# Shaping a minibinder against an antirestriction protein

The target is a bacterial antirestriction protein: MNKSIGDESEQITCREATYESVRNTGCPYFPYFGESKYQFTEAASSLLRELCDEYRVGSWSCMELSNGAWYVYPLDCETMCLKDGDGGLHLMSADGAGLAVTAYLVNQLSWMYHEDGQAEESMAASDHFHNLREFYFEHPDAAAIFNVVD

The starting binder has 93 residues: MEELLKAVKEFLKKYFGERVADRFLEIFEYIIDNYGDFAGDPELIRLLKEFIEELGKNPEKAFEIFLKLMREFERIMARIDPEFYHKFFFRKR

Modelled complex:
Amino acid sequence: MNKSIGDESEQITCREATYESVRNTGCPYFPYFGESKYQFTEAASSLLRELCDEYRVGSWSCMELSNGAWYVYPLDCETMCLKDGDGGLHLMSADGAGLAVTAYLVNQLSWMYHEDGQAEESMAASDHFHNLREFYFEHPDAAAIFNVVD
Amino acid sequence: MEELLKAVKEFLKKYFGERVADRFLEIFEYIIDNYGDFAGDPELIRLLKEFIEELGKNPEKAFEIFLKLMREFERIMARIDPEFYHKFFFRKR
């Protein structure tokens, strides 16, 4: 059986978020990362600086997925080398790096909400993480992303 | 069975750090140990057989198939045992 179109639409598509979409879409992760995806991007940039010695600053964009997830990613970079939890280095695209740092933060948020007794918010972050993970199984940088996020 | 798991572990080390490799190996072993429970999912069984066949022959193809196998397993578990899914994949940092 080939991967048919009638395979319950299991293909996850992506599209670049519009400026209006980013501005009008709230970030559900208040109070940890502010009320907008723009403020989430500042957290993502800070984490990327920690994981990638060569990263300094730059512009960011947002990718929206057909399964309801989204991630932010750095512009003006082509490839990046990110550290895992043991200090191992993993080469990936800037798009892959964005996926990795977004997934990392959302996974962290699910834990933080859980510890604070905020079950509904923890579930929402968990669903976001799982939807991002479903997508990065398909990513050309899958192995690198797994190594950094886990 | 020990020979297969050893070969899969050595294969996974080519792509993943030790923690990720050990985690995927645990999932692979679970699928093998509970093969009869998954007989009702022909896609999972097909991917498993294809992976084993390609292991040692074509590493790049074997890796592609392995990722599809792991994704299929995660989809099944998220649907039929969400508590196991959250416990297994949701680790505190």
């Amino acid at each position: 059986m080939n991967k048919s179109i009638g395979d319950e639409s299991e293909q996850i598509t992506c599209r670049e978020a519009t400026y209006e979409s980013v501005r009008n879409t709230g970030c559900p992760y208040f109070p940890y990362f502010g009320e907008s995806k723009y403020q989430f991007t500042e957290a993502a940039s800070s984490l990327l600086r920690e994981l990638c010695d060569e990263y300094r600053v730059g512009s960011w964009s947002c990718m929206e997925l057909s399964n309801g997830a989204w991630y932010v990613y750095p512009l003006d970079c082509e490839t990046m080398c990110l550290k895992d939890g043991d200090g191992g280095l993993h080469l990936m695209s800037a798009d892959g790096a964005g996926l990795a740092v977004t997934a990392y933060l959302v996974n962290q948020l699910s834990w933080m909400y859980h510890e604070d007794g905020q079950a509904e918010e923890s579930m929402a972050a968990s669903d976001h993480f799982h939807n991002l993970r479903e997508f990065y199984f398909e990513h050309p940088d899958a192995a690198a992303i797994f190594n950094v996020v886990d | 069975m020990e020979e297969l798991l050893k070969a899969v572990k050595e294969f996974l080390k080519k792509y993943f750090g030790e923690r990720v490799a050990d985690r995927f190996l645990e999932i692979f072993e679970y699928i093998i140990d509970n093969y009869g429970d998954f007989a009702g999912d022909p896609e999972l069984i097909r991917l498993l057989k294809e992976f084993i066949e390609e292991l040692g022959k074509n590493p790049e193809k074997a890796f592609e198939i392995f990722l599809k196998l792991m994704r299929e397993f995660e989809r099944i578990m998220a649907r039929i045992d969400p508590e196991f899914y959250h416990k297994f994949f949701f680790r505190k940092r």

All structures and outcomes here are computed predictions rather than measurements, and real binding may differ.

## Helix 4 and the tail

What happens when binder M70, which rests against target F137 from helix 4, takes the substitution M70→N? The result is a large predicted loss, and the binder can no longer be placed reliably. A short, polar amide is probably a poor replacement for methionine against an aromatic ring. The starting design remains the incumbent.

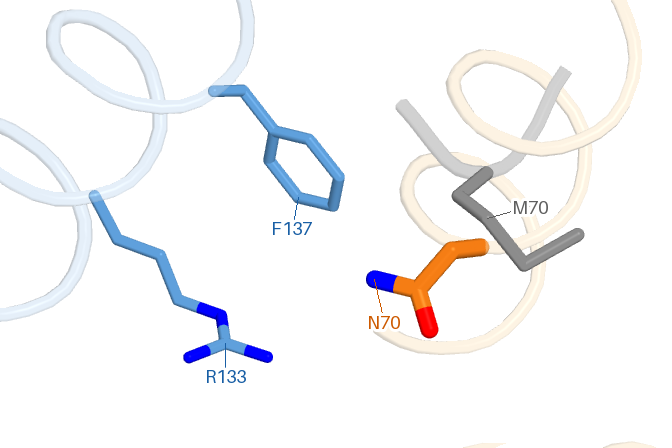
M70→N is shown with the old side chain gray, the new one orange, and target R133 and F137 blue. In every panel, a dashed line is a polar contact in that particular model; only those that persist from model to model count as bonds in the text.

How does I27→G/I32→V/F90→I fare? Binder I27 and I32 in helix 2 make no lasting target contact, while F90 in the tail lies against target S110, S126 and F129. Predicted affinity is far lower, and no dependable binding arrangement emerges. Glycine may destabilize the helix, but this round cannot separate the three substitutions.

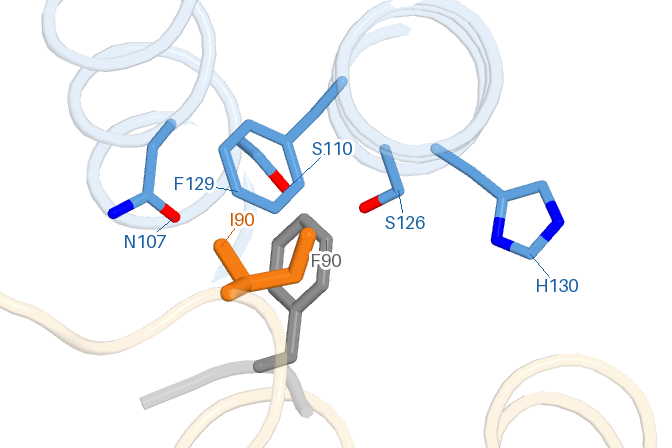
F90→I is shown with target N107, S110, S126, F129 and H130.

What about F38→E/E74→D/Y85→W? Binder F38 in helix 2 has no regular target partner, E74 in helix 4 forms a salt bridge with target R133 and touches F137, and binder Y85 in helix 5 meets target H130. The combination is predicted to weaken binding greatly, leaving the binder's position uncertain. A new charge in helix 2 or a shorter reach toward the arginine could contribute.

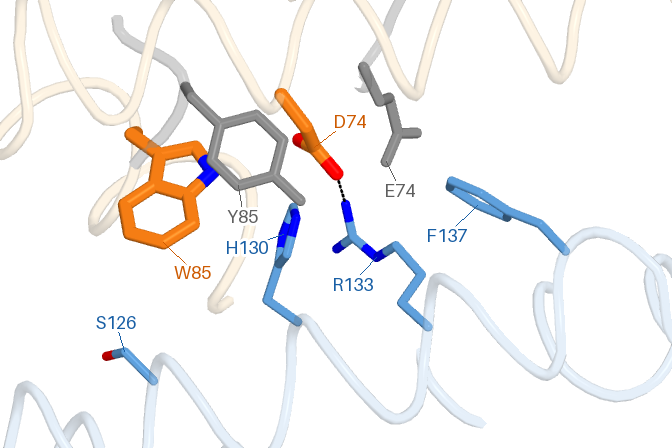
E74→D/Y85→W is shown with target S126, H130, R133 and F137.

The binder's last residue touches target Y104 and hydrogen bonds to the backbone of target V149. What does R93→S do? Predicted affinity is about the same, and the incumbent stays. Serine holds neither contact, and binder V20 loses touch with target D150, which suggests that these interactions contribute little.

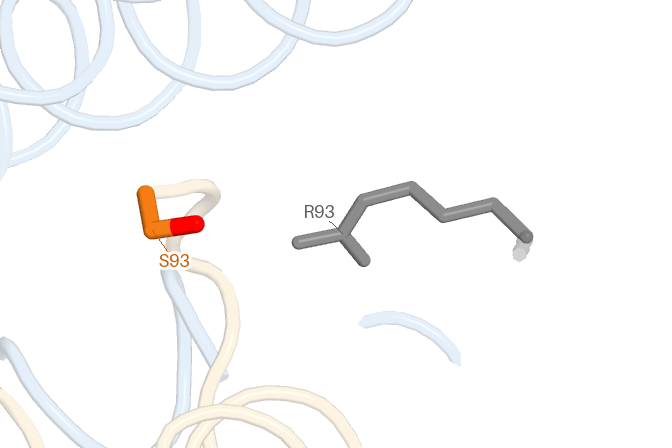
R93→S is shown with the old binder laid onto the new pose, with no target residue close enough to draw.

Binder A78 in helix 4 has no consistent contact with the target. What follows from A78→Y? It brings a predicted gain and becomes the incumbent. Tyrosine lies against target D127 and H130 and hydrogen bonds to the aspartate, while binder R71 gains a hydrogen bond to the backbone of target E134. The ring apparently reaches a surface that alanine cannot.

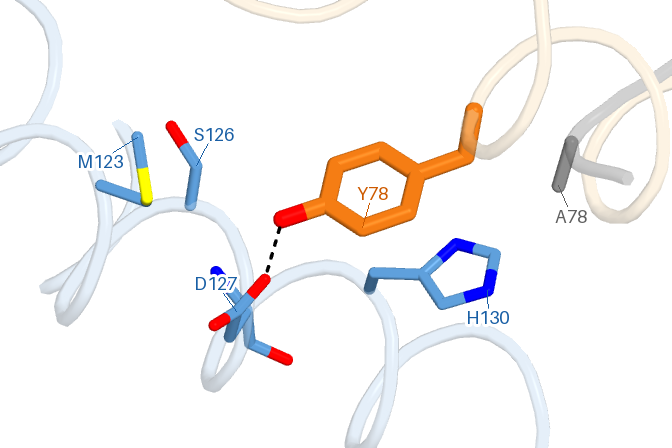
A78→Y is shown with target M123, S126, D127 and H130.

Besides that backbone bond, binder R71 in helix 4 forms a salt bridge with target E134 and leans on target F137. How does R71→Y compare? Predicted affinity is much lower. Tyrosine still touches both residues and hydrogen bonds to the glutamate, but the salt bridge and backbone bond disappear, as does the contact of binder Y85 with target H130. A rigid ring may fit here less well than a flexible polar chain.

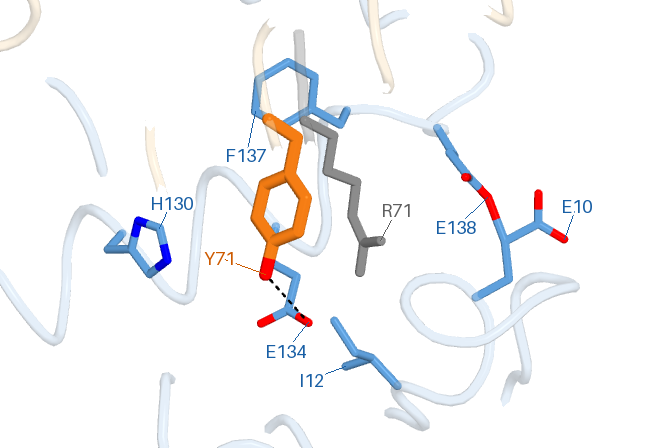
R71→Y is shown with target E10, I12, H130, E134, F137 and E138.

What if Y78→M replaces the binder ring that meets target D127 and H130? A large predicted loss follows. The binder shifts, methionine settles against target S122 and M123, and binder Y15 and G17 lose their backbone hydrogen bonds to target N147. The ring probably helps keep the whole binder in register.

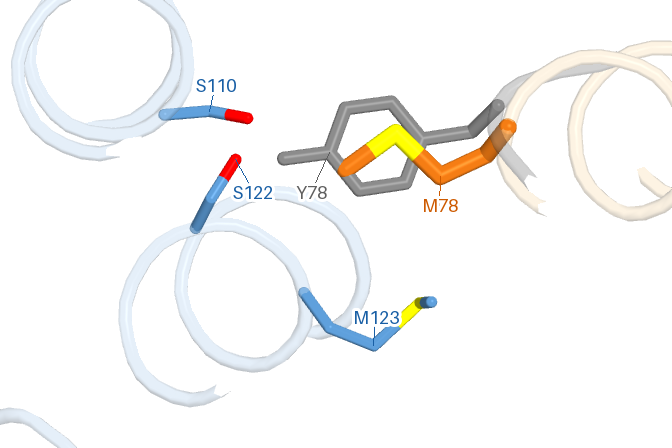
Y78→M is shown with target S110, S122 and M123, the old binder laid onto the new pose.

## The flanks of the interface

In helix 2, binder V20 touches target F146 and D150, and binder R23 forms a salt bridge with that aspartate; in the tail, K92 grazes target W111. Where does V20→A/R23→Q/K92→L lead? It is predicted to weaken binding sharply, and no trustworthy placement results. Losing nonpolar bulk and charge pairing together is a plausible cause, though each substitution's share is unknown.

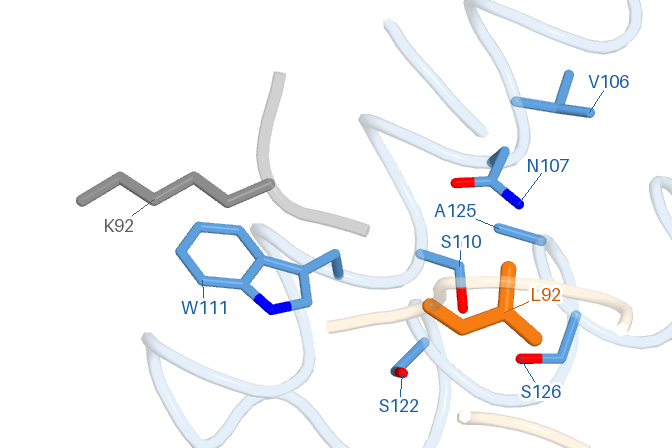
K92→L is shown with target V106, N107, S110, W111, S122, A125 and S126, the variant laid onto the earlier design's pose.

What would you expect of R71→W/H86→T/R93→W? Binder R71 engages target E134 and F137, binder H86 in helix 5 brushes target S110, W111 and H114, and binder R93 reaches target Y104, Q108 and V149. The predicted loss is large. Binder W71 spreads over target H130, R133, E134 and F137 without arginine's polar bonds, binder T86 finds no partner, and binder W93 keeps only target Y104. Broader packing seemingly cannot replace the lost polar interactions.

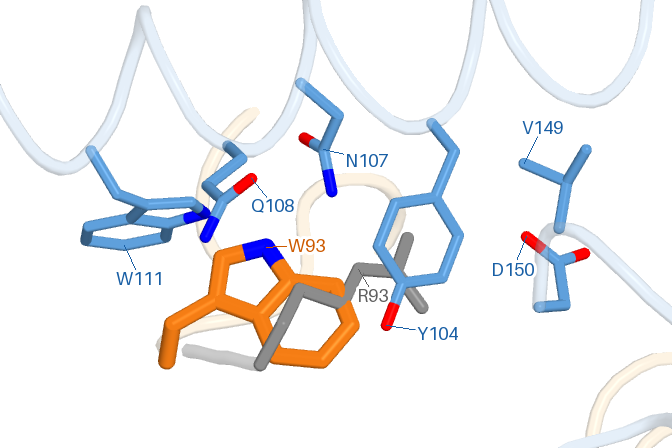
R93→W is shown with target Y104, N107, Q108, W111, V149 and D150.

And Y35→P/Y78→A/F90→Y? Binder Y35 in helix 2 lacks a stable target contact, Y78 meets target D127 and H130, and binder F90 sits against target N107, S110, S126 and F129. Predicted affinity is far lower. The binder moves, A78 loses its contacts, and Y90 lies against target S110, W111 and H114, hydrogen bonding to S122. Undoing the earlier tyrosine substitution probably hurts, and proline may distort its helix.

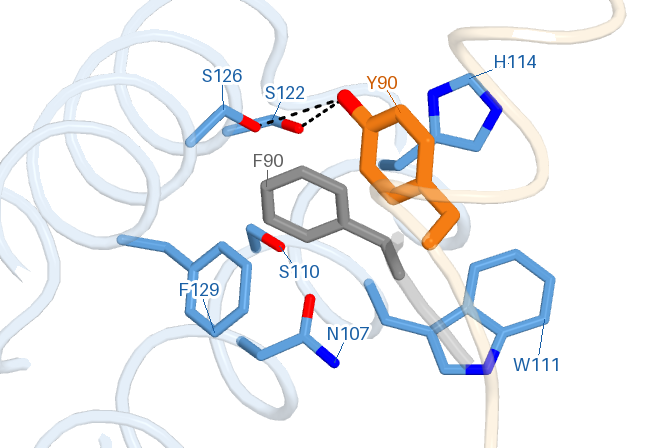
F90→Y is shown with target N107, S110, W111, H114, S122, S126 and F129.

Binder F16, in the loop after helix 1, nestles against target A143, F146 and N147. What does the added hydroxyl of F16→Y do? It is predicted to weaken binding greatly. Tyrosine keeps only target F146, and binder Y15 and G17 lose their backbone bonds to target N147. The site may be too snug or too nonpolar for a hydroxyl, displacing the loop.

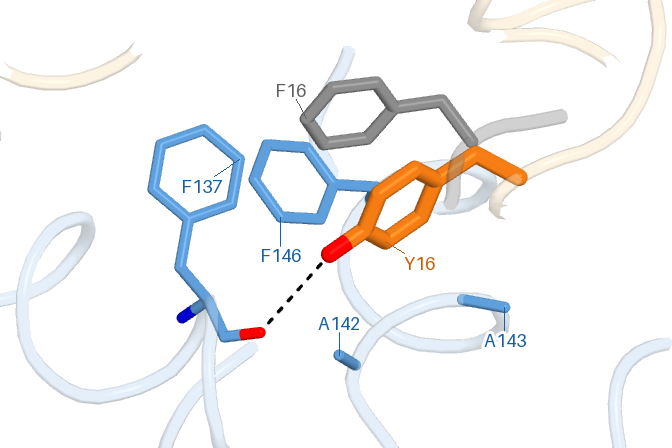
F16→Y is shown with target F137, A142, A143 and F146, the old binder laid onto the new pose.

## Helix 5 and the loops

How does Y85→W/F90→I/R93→H turn out? Binder Y85 hydrogen bonds to target H130, binder F90 touches target N107, S110, S126 and F129, and binder R93 meets target Y104, Q108 and V149. Predicted affinity is higher, and all three substitutions enter the incumbent.

Binder W85 covers target F129, H130 and R133, binder I90 touches target F129 and R133, and binder H93 retains target Y104 and V149. Binder Y78 also gains hydrogen bonds to target S126. The larger ring and smaller isoleucine may fit well together. Each appeared earlier in a losing combination, so a group's result is no verdict on its members.

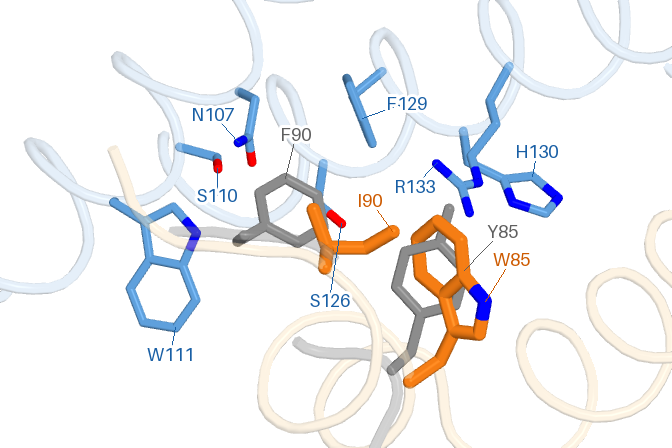
Y85→W/F90→I is shown with target N107, S110, W111, S126, F129, H130 and R133.

Binder Y15 in helix 1 and G17 in the adjoining loop bond through their backbones to target N147. Binder H86 now hydrogen bonds to target N107, S110 and S126 and touches W111 and F129. What comes of Y15→F/G17→N/H86→F? The set is predicted to strengthen binding and becomes the incumbent.

Both backbone bonds survive, and binder N17 adds hydrogen bonds to target D84 and the backbone of target N147. Binder F86 rests on target H114, and the backbone of binder F89 bonds to target N107. The added loop bonds may outweigh those that histidine gave up, although no substitution is tested alone.

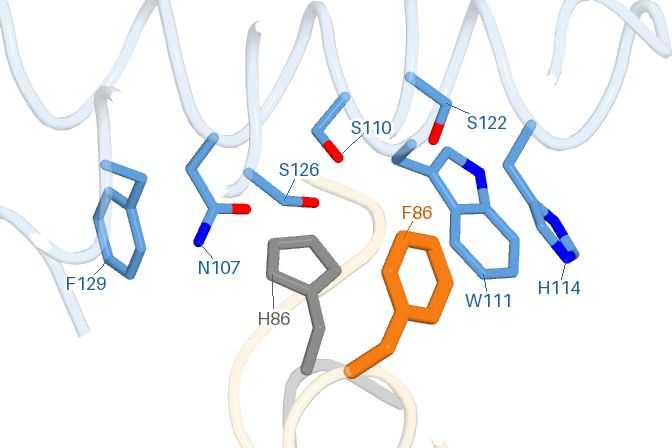
H86→F is shown with target N107, S110, W111, H114, S122, S126 and F129.

## The face along helix 4 and its neighbors

What does F24→L/L67→K/F86→M change? Binder F24 in helix 2 touches target F146, binder L67 in helix 4 touches target F137, and binder F86 touches target H114. This round gives a predicted loss. Leucine falls out of contact, lysine only skims target F137, E138 and A142, and methionine turns to target S126 and F129. Thinner nonpolar cover over target F137 and F146 is a likely contributor.

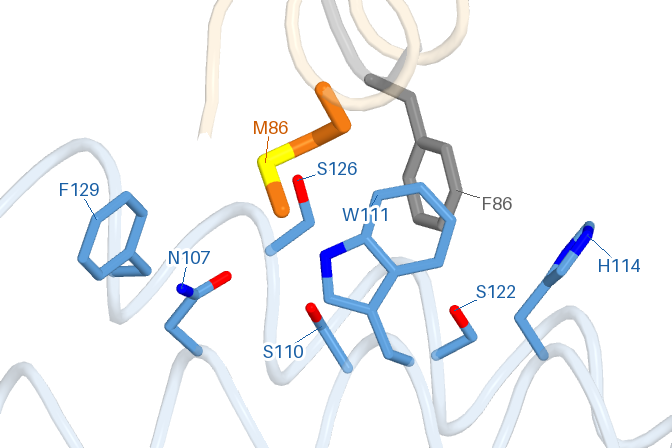
F86→M is shown with target N107, S110, W111, H114, S122, S126 and F129.

Binder E74 pairs with target R133, binder K92 lies on target W111, and binder H93 lightly meets target Y104, Q108 and V149. How does E74→Y/K92→M/H93→W compare? Predicted affinity is lower. Tyrosine rests against target R133 and F137 without a salt bridge, and both tail residues disengage. Either the missing charge pair or the looser tail could explain this.

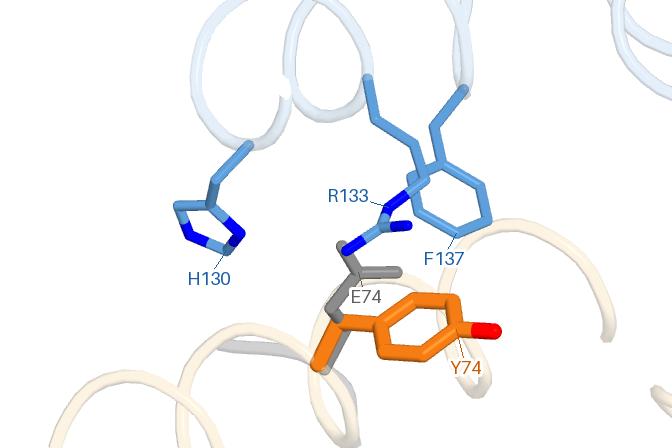
E74→Y is shown with target H130, R133 and F137.

What about R71→Q/Y78→H/F86→A? Binder R71 now forms salt bridges with target E134 and E138, binder Y78 meets target D127 and H130, and binder F86 meets target H114. Predicted affinity is essentially unchanged, so the incumbent stays. Glutamine keeps the bond to the backbone of target E134 and hydrogen bonds to E138, histidine stays on target H130, and alanine just reaches target S126. These partial replacements may suffice, perhaps helped by a salt bridge gained between binder R75 and target E134.

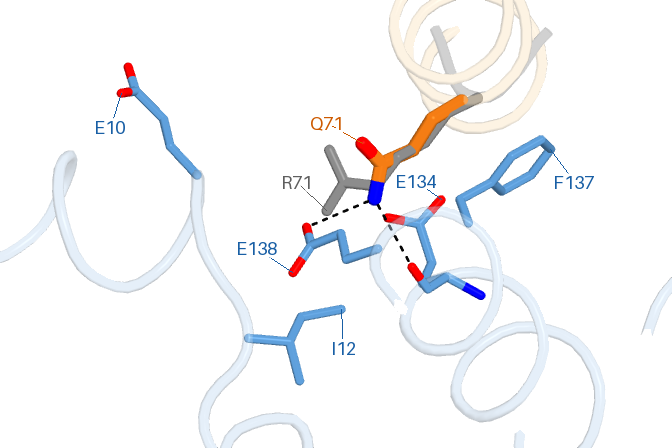
R71→Q is shown with target E10, I12, E134, F137 and E138.

## The whole interface

The best design carries Y15→F/G17→N/A78→Y/Y85→W/H86→F/F90→I/R93→H. Its interface is modelled with confidence, and its predicted affinity is far higher than that of the starting binder.

Its sequence is: MEELLKAVKEFLKKFFNERVADRFLEIFEYIIDNYGDFAGDPELIRLLKEFIEELGKNPEKAFEIFLKLMREFERIMYRIDPEFWFKFFIRKH

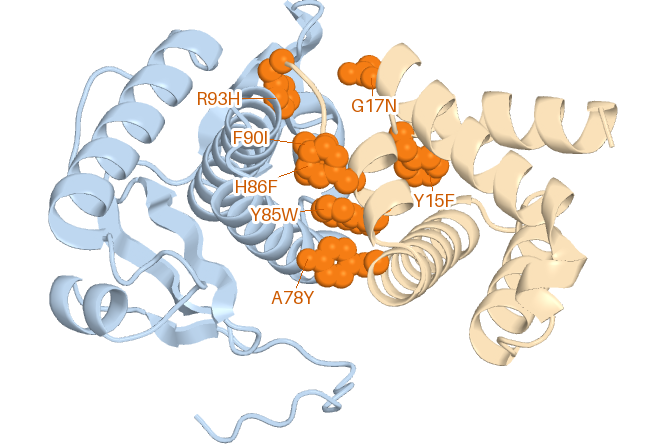
The final complex is shown with the target pale blue, the binder pale orange, and side chains that differ from the start as orange spheres.

What, then, does this target want? The predictions favor nonpolar cover for target F137, A143 and F146, supplied by binder F16, V20, F24, F63, L67 and M70. The evidence is clearest at binder positions 16 and 70, where a more polar side chain alone causes a large predicted loss.

Around target H130, they favor aromatic rings: tyrosine at binder position 78 and, on evidence from a combination, tryptophan at 85 alongside isoleucine at 90. Binder position 71 suits a flexible hydrogen bond donor facing target E134 and E138, either arginine or, in one combination, glutamine. Less directly, the predictions support binder E74 opposite target R133, and binder N17 in a loop whose backbone holds target N147. The side chain at binder position 93 appears to matter little.

The predictions argue against aromatic bulk at binder position 71, removing the ring at 78, and adding polarity over the nonpolar patch. Glycine or proline in binder helix 2 also deserves caution, though neither is tested alone.